# Designing an antibody Fv against a CARD domain-containing protein

The target was a CARD domain-containing protein from Neogobius melanostomus.

Target sequence: MILELCCRGLRAPGRGHFVDRHQIELIKRVSNINPILDHLLKEEVLTQEQYDQARAIPTTQDKMRFLFRGPLKAGELSKDKLLSALEKEEKYLIKDLRGKK

Starting Fv, with heavy (H:) and light (L:) chains each numbered sequentially: VH: DVQLQESGPSLVKPSQTLSLTCSVTGDSNPDSVYSWIRKFPGNRLEYMGFVFDEDDQWYNPSLKSRISITRDTSKNQYYLDLNSVTTEDTATYYCANVALSYWGQGTLVTVSA VL: DIVLTQSPATLSVTPGNSVSLSCRASQSEDNHVHWYQQKSHESPRLLIKYASQRVSGIPSRFSGSGSGTDFTLSINSVETEDFGMYFCQQNYEDTITFGGGTKLEIK

Predicted complex (target, then binder):
């Protein structure tokens, strides 16, 4: 149970959400950002206005920073949906980050 | 409804700093991103940059040594400073959201001696 | 740098006729091209986003198409209020650039 929670990105006791713990690495290494944004719009993490802003921001890194500065602060459910999108679009990155902790 | 209004001097002398303010009303979303764009005589548009907050900005490389974009969240205002202007900086200056889906009315700034 | 080339530079048309405006990108843009109208003494107005999505409130006579490198704005049955400048804009791969514009004027 504890191991499965850590492996699936659920919050472990005494630790933050997976996306928060790996925020720096996610900002640096995510490359396939537009499909992730599409997913977040579909799952209603992003409003249409937020989606259009994220799409327009020039760099992938700043698109990710935009998500962390605003939309992801809405709560843990939004972060779960980001992790689900990352598992679909950045499989190797997520596998690598889970191997580290 | 979101409304944007640019303000500042309409005439600036060469070598001075051009300073403009964008006042934003009607936007309750604190994570909105605003940017500056200019239109030169001859209808050429140039995207200048945007600001997330005081410590995180993006600037067009063509302007990077001369431009500063900042914000005051309490006033919901965004500021453009362009240093060491020349007559080639004469343009109409706009603020807009980063998606460029809504724009201010623009302010013409002439750089001349 | 990504260059957007708009053609023609000027397009003269009699109201009621239909026109197409071209925007060519120097690199593939997928659907990251947007279209703006700017009339004299007005701010740019977003017409079409993501190559083909008409913005709410824009008349149905405006439509966009294309992907990759070739994009088209079509105006069916041009009205007198449509005369002005039209710009394409791209925001793909860490850059934001505008085309040089097409002037739509009365014939």
């Amino acid at each position: 149970m504890i191991l499965e929670l850590c492996c699936r990105g659920l919050r472990a006791p005494g630790r933050g959400h997976f996306v928060d713990r790996h925020q720096i690495e996610l900002i640096k290494r995510v490359s396939n950002i537009n499909p992730i944004l599409d997913h977040l719009l579909k799952e209603e993490v992003l409003t249409q206005e937020q989606y259009d802003q994220a799409r327009a921001i020039p760099t992938t890194q700043d698109k990710m920073r935009f998500l962390f500065r605003g939309p992801l602060k809405a709560g843990e459910l939004s972060k779960d949906k980001l992790l689900s999108a990352l598992e679909k679009e950045e499989k190797y990155l997520i596998k690598d980050l889970r191997g580290k902790k | 409804d979101v409304q944007l209004q640019e303000s500042g001097p309409s005439l600036v002398k060469p070598s001075q700093t051009l300073s403009l303010t964008c006042s934003v009303t009607g936007d309750s979303n604190p994570d909105s991103v605003y940017s500056w764009i200019r239109k030169f005589p001859g209808n050429r548009l140039e995207y200048m940059g945007f600001v997330f907050d005081e410590d995180d900005q993006w600037y067009n490389p063509s302007l990077k040594s001369r431009i500063s974009i900042t914000r005051d969240t309490s006033k919901n205002q965004y500021y453009l400073d362009l240093n060491s202007v020349t007559t080639e900086d004469t343009a109409t200056y706009y603020c807009a959201n980063v998606a460029l889906s809504y724009w201010g009315q623009g302010t013409l700034v002439t750089v001349s001696a | 740098d990504i260059v957007l080339t708009q053609s023609p530079a000027t397009l003269s048309v009699t109201p009621g006729n239909s026109v197409s405006l071209s925007c060519r990108a120097s690199q593939s843009e997928d659907n990251h091209v947007h279209w703006y109208q700017q009339k004299s003494h007005e701010s740019p107005r977003l017409l079409i986003k993501y190559a083909s999505q008409r913005v709410s409130g824009i008349p149905s006579r405006f439509s966009g198409s294309g992907s990759g490198t070739d994009f088209t704005l079509s105006i069916n049955s041009v009205e007198t209020e449509d005369f002005g400048m039209y710009f394409c804009q791209q925001n793909y791969e860490d850059t934001i650039t505008f085309g040089g514009g097409t002037k739509l004027e009365i014939k």

Every structure and every mutation's effect described here came from computational prediction, with nothing measured in the lab.

## The heavy-chain loops and the F66 surface

The first variant paired H:V33T with H:D56P and was predicted to be harmful. In CDR-H1, H:V33 had rested against the target's F66 and made a backbone hydrogen bond to Q53 (target residues carry no prefix). The more polar threonine only grazed Q53. In CDR-H2, proline removed a negative charge near D62 but offered little contact in return. The starting sequence remained the working design.

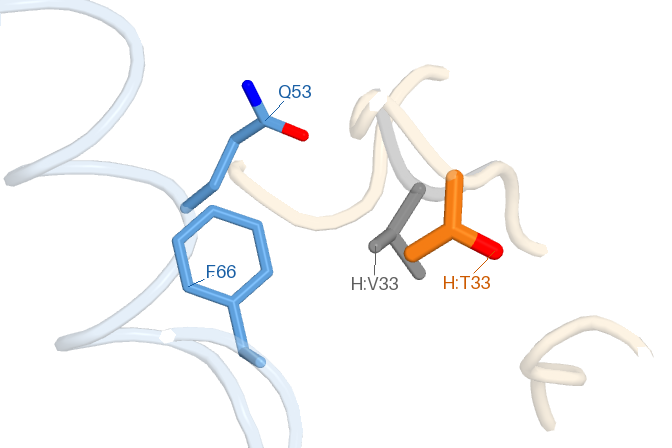
H:V33T near Q53 and F66, with the old side chain in gray, the new one in orange and target residues in blue. The close-ups each come from a single predicted structure, whose polar contacts are dashed; the discussion ignores those that don't recur across predictions.

Combining H:D56L with L:I96V was predicted to be helpful. Leucine also removed the like charge beside D62, but it settled against D62, R65 and F66 as well, and H:D55 gained a salt bridge to R69. In CDR-L3, the smaller valine loosened its contact with P58. Trading repulsion for packing seems the likelier source of the gain, although neither mutation was tested alone. Both entered the working design.

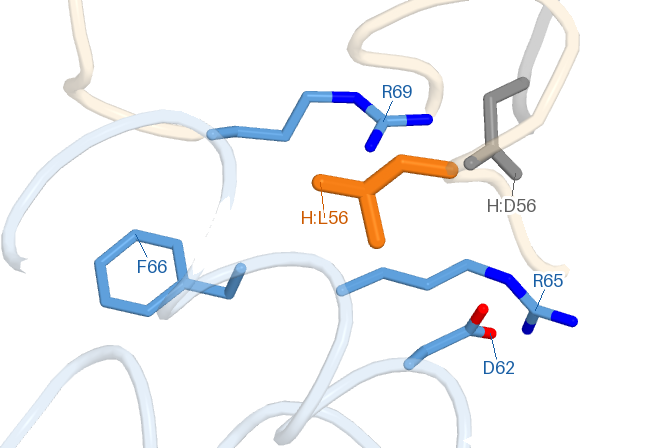
H:D56L beside D62, R65, F66 and R69.

## CDR-H3, CDR-H1 and their light-chain partners

H:V98L and L:N91Q together were predicted to be harmful. The CDR-H3 leucine touched Q53 and I57 just as valine had, while the CDR-L3 glutamine reached A56 and the backbone of R55. Elsewhere, H:V33 lost F66 and L:N31 lost its hydrogen bond to R55, so the longer side chains may have displaced their neighbors.

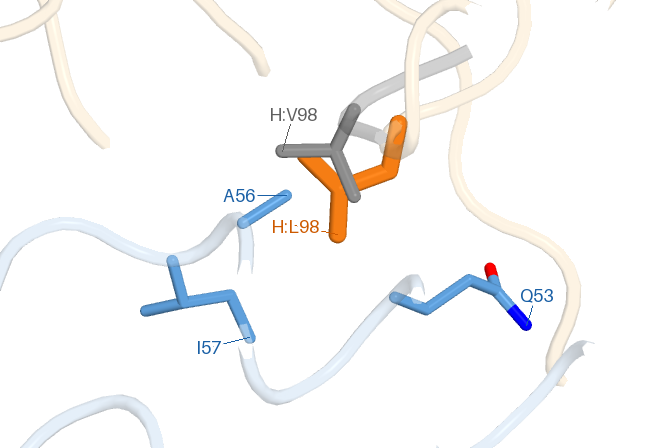
H:V98L with Q53, A56 and I57.

The prediction for H:V33I with L:Y50F was also harmful. Isoleucine kept valine's contacts and added I57. In CDR-L2, however, removing the tyrosine hydroxyl cost a hydrogen bond to D52, and the ring lost Y51, keeping only R55. That polar anchor may have been worth more than the added hydrophobic contact.

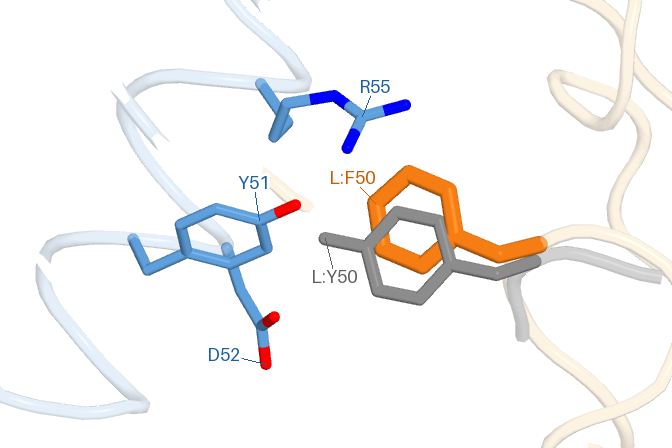
L:Y50F next to Y51, D52 and R55.

Next came H:V33P with L:N91D, a pair predicted to be helpful. Proline gave up the backbone hydrogen bond to Q53 but lay against both Q53 and F66. The aspartate sat against A56, which asparagine had only brushed. Nearby, H:F52 regained contact with F66, H:L56 reached R69 and L:H32 leaned on R55. Proline may have steadied its loop, and the extra negative charge may have suited the neighborhood of R55. The working design took on both mutations.

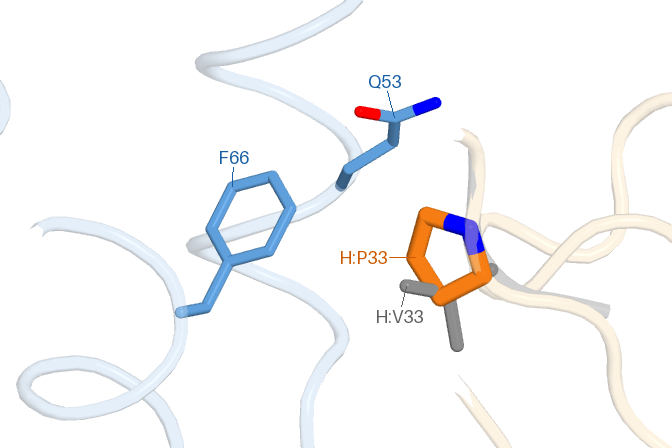
H:V33P alongside Q53 and F66.

## CDR-H2 and CDR-L3 along the I57–T60 loop

A variant carrying H:S32V, H:L56E, L:E93I and L:D94L was predicted to be very harmful. No reliable complex emerged, so only the earlier contacts offer clues. Valine could not reproduce the side-chain hydrogen bonding of H:S32, which had bonded to Q53, and glutamate put a negative charge back beside D62. The two light-chain positions, which had paired with the backbone of T59 and P58, became hydrophobic. Any of these could have contributed.

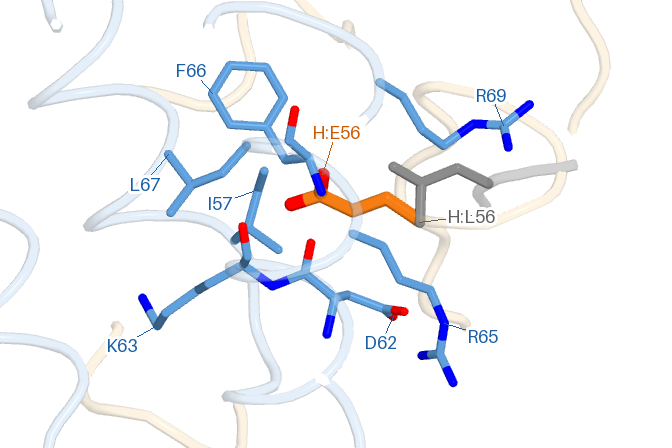
H:L56E laid onto the earlier design's pose, near D62, R65, F66 and R69.

H:F50L with L:T95I was likewise predicted to do substantial harm. The H:F50 ring had spanned I57, P58 and D62, whereas leucine scarcely reached P58. Position L:95 lost its backbone hydrogen bond to P58 and no longer held any stable contact. H:F52 picked up I57 and D62 but let go of R69, as did H:D55. Both mutations weakened contact with P58, suggesting that this target loop was an important anchor.

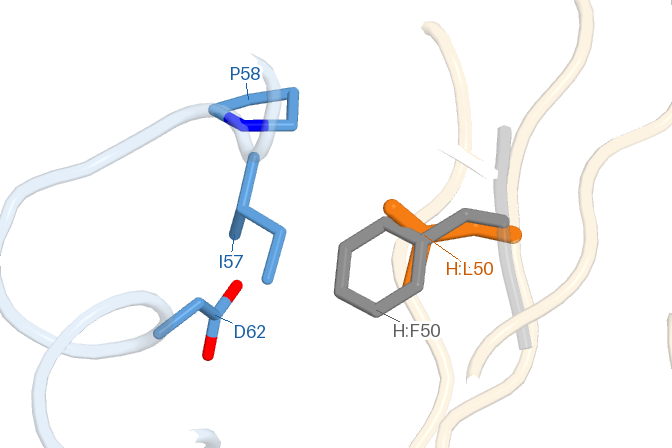
H:F50L facing I57, P58 and D62.

When H:F50D was combined with H:D53T, the predicted effect was severely harmful, and the Fv could not be placed with confidence. Aspartate replaced the ring with a charge beside hydrophobic I57 and P58 and acidic D62, probably a poor match for all of them. Threonine also removed the charge behind H:D53's salt bridge to R69.

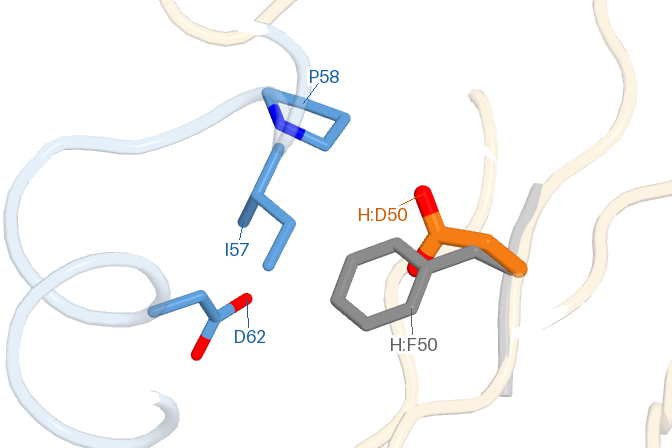
H:F50D laid onto the earlier design's pose, beside I57, P58 and D62.

The set H:F52Y, H:D53E, L:Y50I and L:D94G was predicted to be harmful. Tyrosine at H:52 kept F66 but lost R69, and the longer glutamate touched R69 without forming aspartate's salt bridge. Isoleucine at L:50 gave up Y51 and the hydrogen bond to D52, and only skimmed R55. Glycine preserved the backbone bond to P58, which needs no side chain. The losses around R69 and D52 were plausible causes.

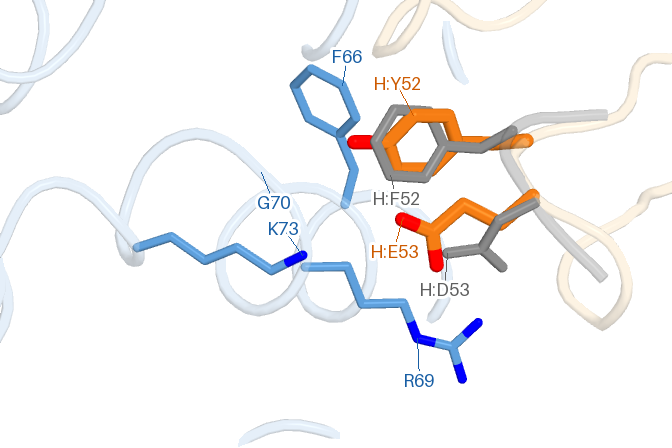
H:F52Y and H:D53E with F66, R69, G70 and K73.

## CDR-L1, R55 and the rest of the rim

L:N31D together with L:D94N was predicted to be harmless, with no clear benefit. In CDR-L1, aspartate turned a hydrogen bond to R55 into a salt bridge. Asparagine at L:94 exchanged the backbone bond to P58 for contact with T59, while L:E93 lost its own backbone bond to T59. Gains and losses may have canceled, and the working design stayed as it was.

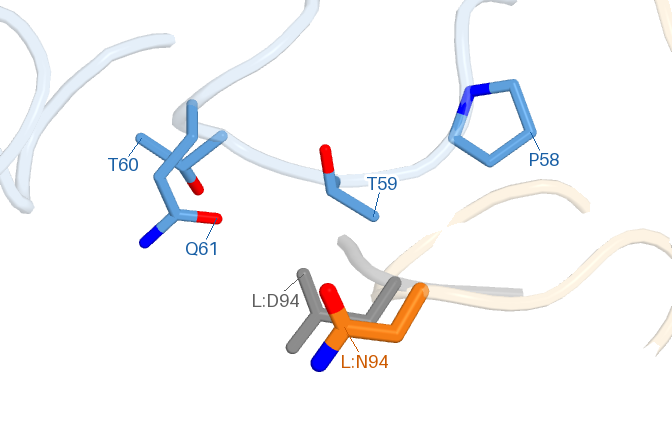
L:D94N beside P58, T59, T60 and Q61.

The combination of H:D31L, H:S32N, L:H32S and L:D94N was predicted to be helpful. Leucine at H:31 lay against G70, where aspartate had only grazed K73, and H:N32 maintained the hydrogen bond to Q53. Serine at L:32 kept histidine's hydrogen bond to R55 but not the one to N34. Its small size may have made room for L:D30, which now bonded to N34 and formed a salt bridge with R55.

L:N94 again traded the P58 bond for contact with T59, this time also bonding to the backbone of T60, while H:D55 lost its salt bridge. No single mutation could be credited, and all four were carried into the working design.

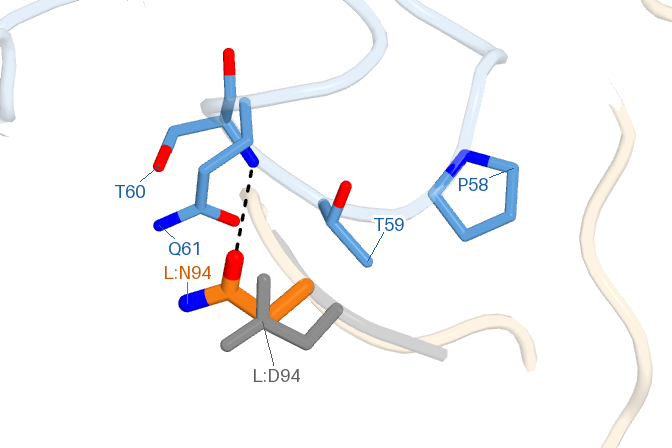
L:D94N in this variant, with P58, T59, T60 and Q61.

Introducing H:L56F and L:S32Y was predicted to be harmful. Locally, both rings added contact: phenylalanine gained F66, and tyrosine lay against N34 and R55 and hydrogen-bonded to both. Yet H:P33 lost Q53, H:Y47 lost P58 and H:W58 lost T59. Extra bulk at the edges may have shifted the center of the interface.

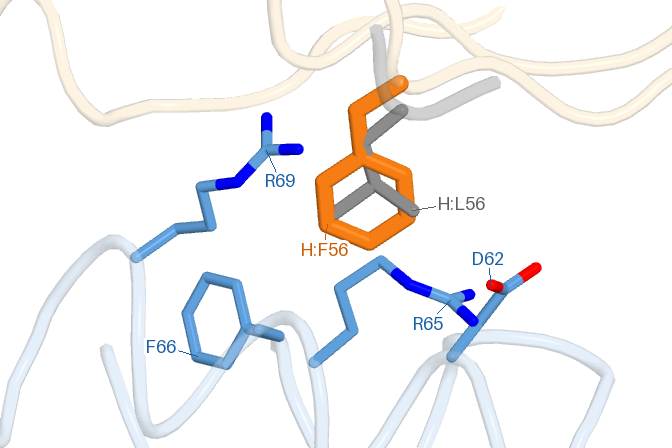
H:L56F among D62, R65, F66 and R69.

## CDR-H3 and the loops around it

H:V98R, L:Y50V, L:E93F and L:N94T made up a variant predicted to be highly harmful, with no trustworthy binding arrangement. Arginine brought a long, charged side chain to the spot where valine had nestled against Q53 and I57. Valine at L:50 lacked both the ring and the hydroxyl that had engaged Y51, D52 and R55. The other two mutations altered residues that had held T59 and T60. The damage could not be assigned among them.

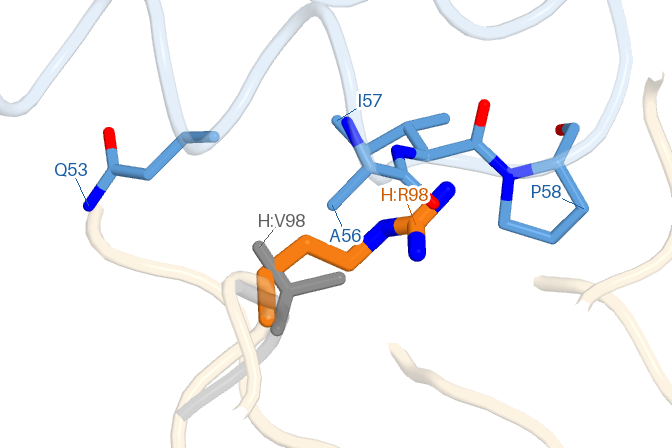
H:V98R laid onto the earlier design's pose, near Q53, A56, I57 and P58.

Harm was also predicted for H:P33T, H:V98I, L:D30Y and L:E93K. Threonine at H:33 once more missed F66, and isoleucine at H:98 lost I57 despite being larger. Tyrosine at L:30 touched N34 and R55 and hydrogen-bonded to D38, but gave up the salt bridge. Lysine at L:93 let go of T59 and T60. The new contacts at the edge apparently could not offset the looser center.

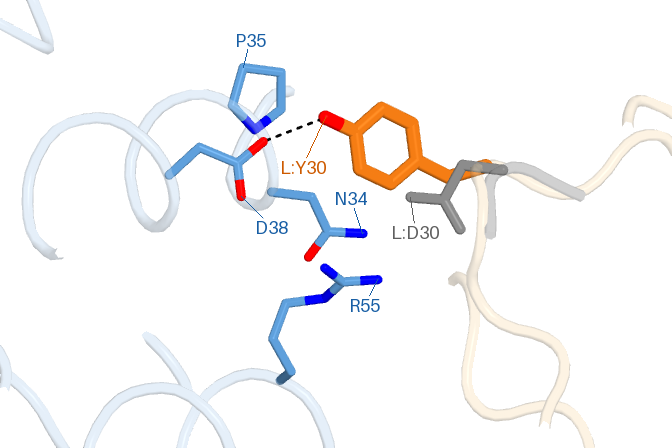
L:D30Y with N34, P35, D38 and R55.

The pair H:N32S and L:D30G was predicted to be harmless, leaving things about level. Serine lost the hydrogen bond to Q53, and glycine abandoned both N34 and the salt bridge to R55. These polar contacts therefore seemed dispensable, perhaps because water could replace them. The working design was kept.

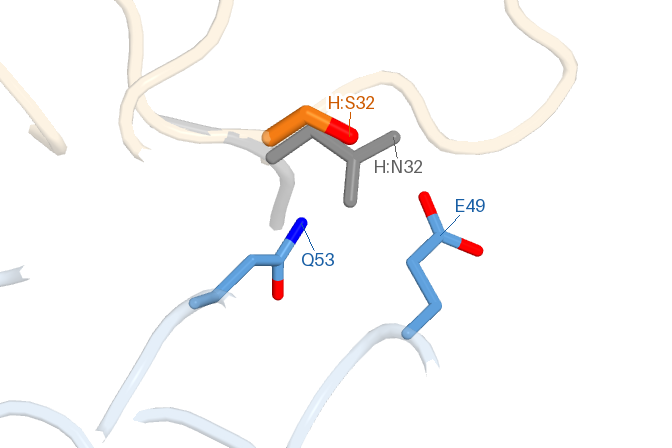
H:N32S near E49 and Q53.

For H:V98Y with H:A99E, the prediction was strongly harmful and yielded no dependable complex. Valine had fitted against Q53 and I57, and alanine against D52. Tyrosine probably crowded the first site, while glutamate would have placed a negative charge next to another at the second.

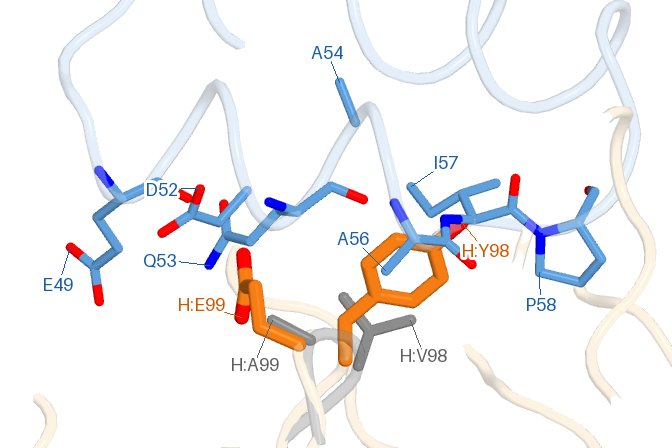
H:V98Y and H:A99E laid onto the earlier design's pose, with D52, Q53, A56 and I57.

## CDR-H2 and the surrounding contacts

H:F50Y, L:N31V, L:S32Y and L:K49G were together predicted to be very harmful. Tyrosine at H:50 kept P58 and gained a hydrogen bond to D62, but lost I57. Both CDR-L1 positions lost their hydrogen bonds to R55, although the new tyrosine still touched it. Glycine erased the salt bridge from framework residue L:K49 to D52. Weakening the contacts with D52, R55 and I57 at once may explain the size of the setback.

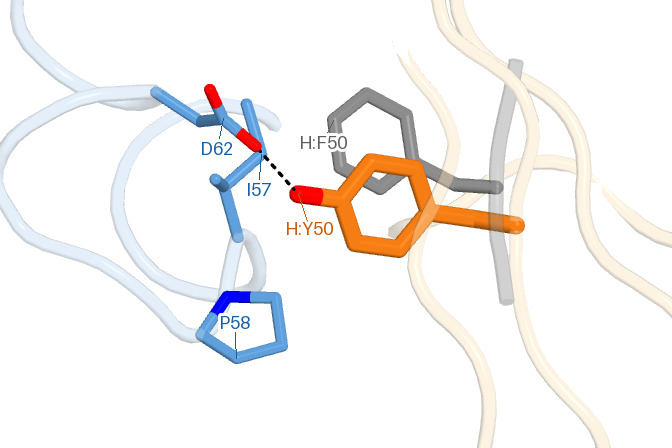
H:F50Y beside I57, P58 and D62.

A variant with H:L31P, H:F52N, H:D55N and H:L56G was predicted to be harmful. Proline lost G70, and asparagine at H:52 gave up F66 and only brushed R69. Position H:55 lost its faint contact with R69, while glycine left behind leucine's contacts with D62, R65 and R69. Stripping nonpolar side chains from this face of the target was the likely cost.

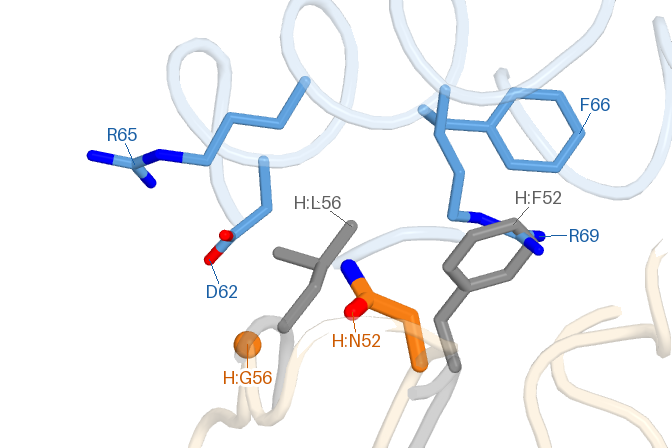
H:L56G and H:F52N facing D62, R65, F66 and R69.

## What the target wants from a binder

The best design overall carried H:D31L, H:S32N, H:V33P, H:D56L, L:H32S, L:N91D, L:D94N and L:I96V. It was predicted to be far better than the start, with a confidently modeled interface.

Final sequence: VH: DVQLQESGPSLVKPSQTLSLTCSVTGDSNPLNPYSWIRKFPGNRLEYMGFVFDEDLQWYNPSLKSRISITRDTSKNQYYLDLNSVTTEDTATYYCANVALSYWGQGTLVTVSA VL: DIVLTQSPATLSVTPGNSVSLSCRASQSEDNSVHWYQQKSHESPRLLIKYASQRVSGIPSRFSGSGSGTDFTLSINSVETEDFGMYFCQQDYENTVTFGGGTKLEIK

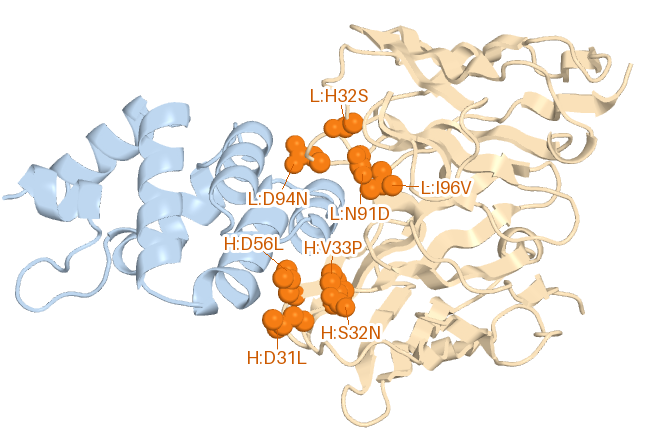
The final complex, with the target in pale blue, the binder in pale orange and side chains that differ from the start as orange spheres.

Because mutations always came in groups, preferences at single positions are inferences. At the center, the predictions favor phenylalanine at H:50 over I57 and P58, supported by H:Y47, H:W58 and L:V96 around P58. They also favor compact nonpolar residues: proline at H:33 against Q53 and F66, valine at H:98 against Q53 and I57, and alanine at H:99. Along the D62–R69 face, the preferred set is phenylalanine at H:52, leucine at H:56 and aspartate at H:53 to pair with R69.

On the light chain, the predictions favor L:K49 and the hydroxyl-bearing ring of L:Y50 at D52, small polar residues at L:31 and L:32 beside R55, and polar residues at L:93 and L:94 along T59 and T60. H:32 and L:30 appear more forgiving.

The modeled results argue against enlarging H:98, replacing H:F50 or L:Y50, and placing acids next to D52 or D62. They also discourage bulky additions at the rim that gain local contacts while loosening the hold on Q53, I57 and P58.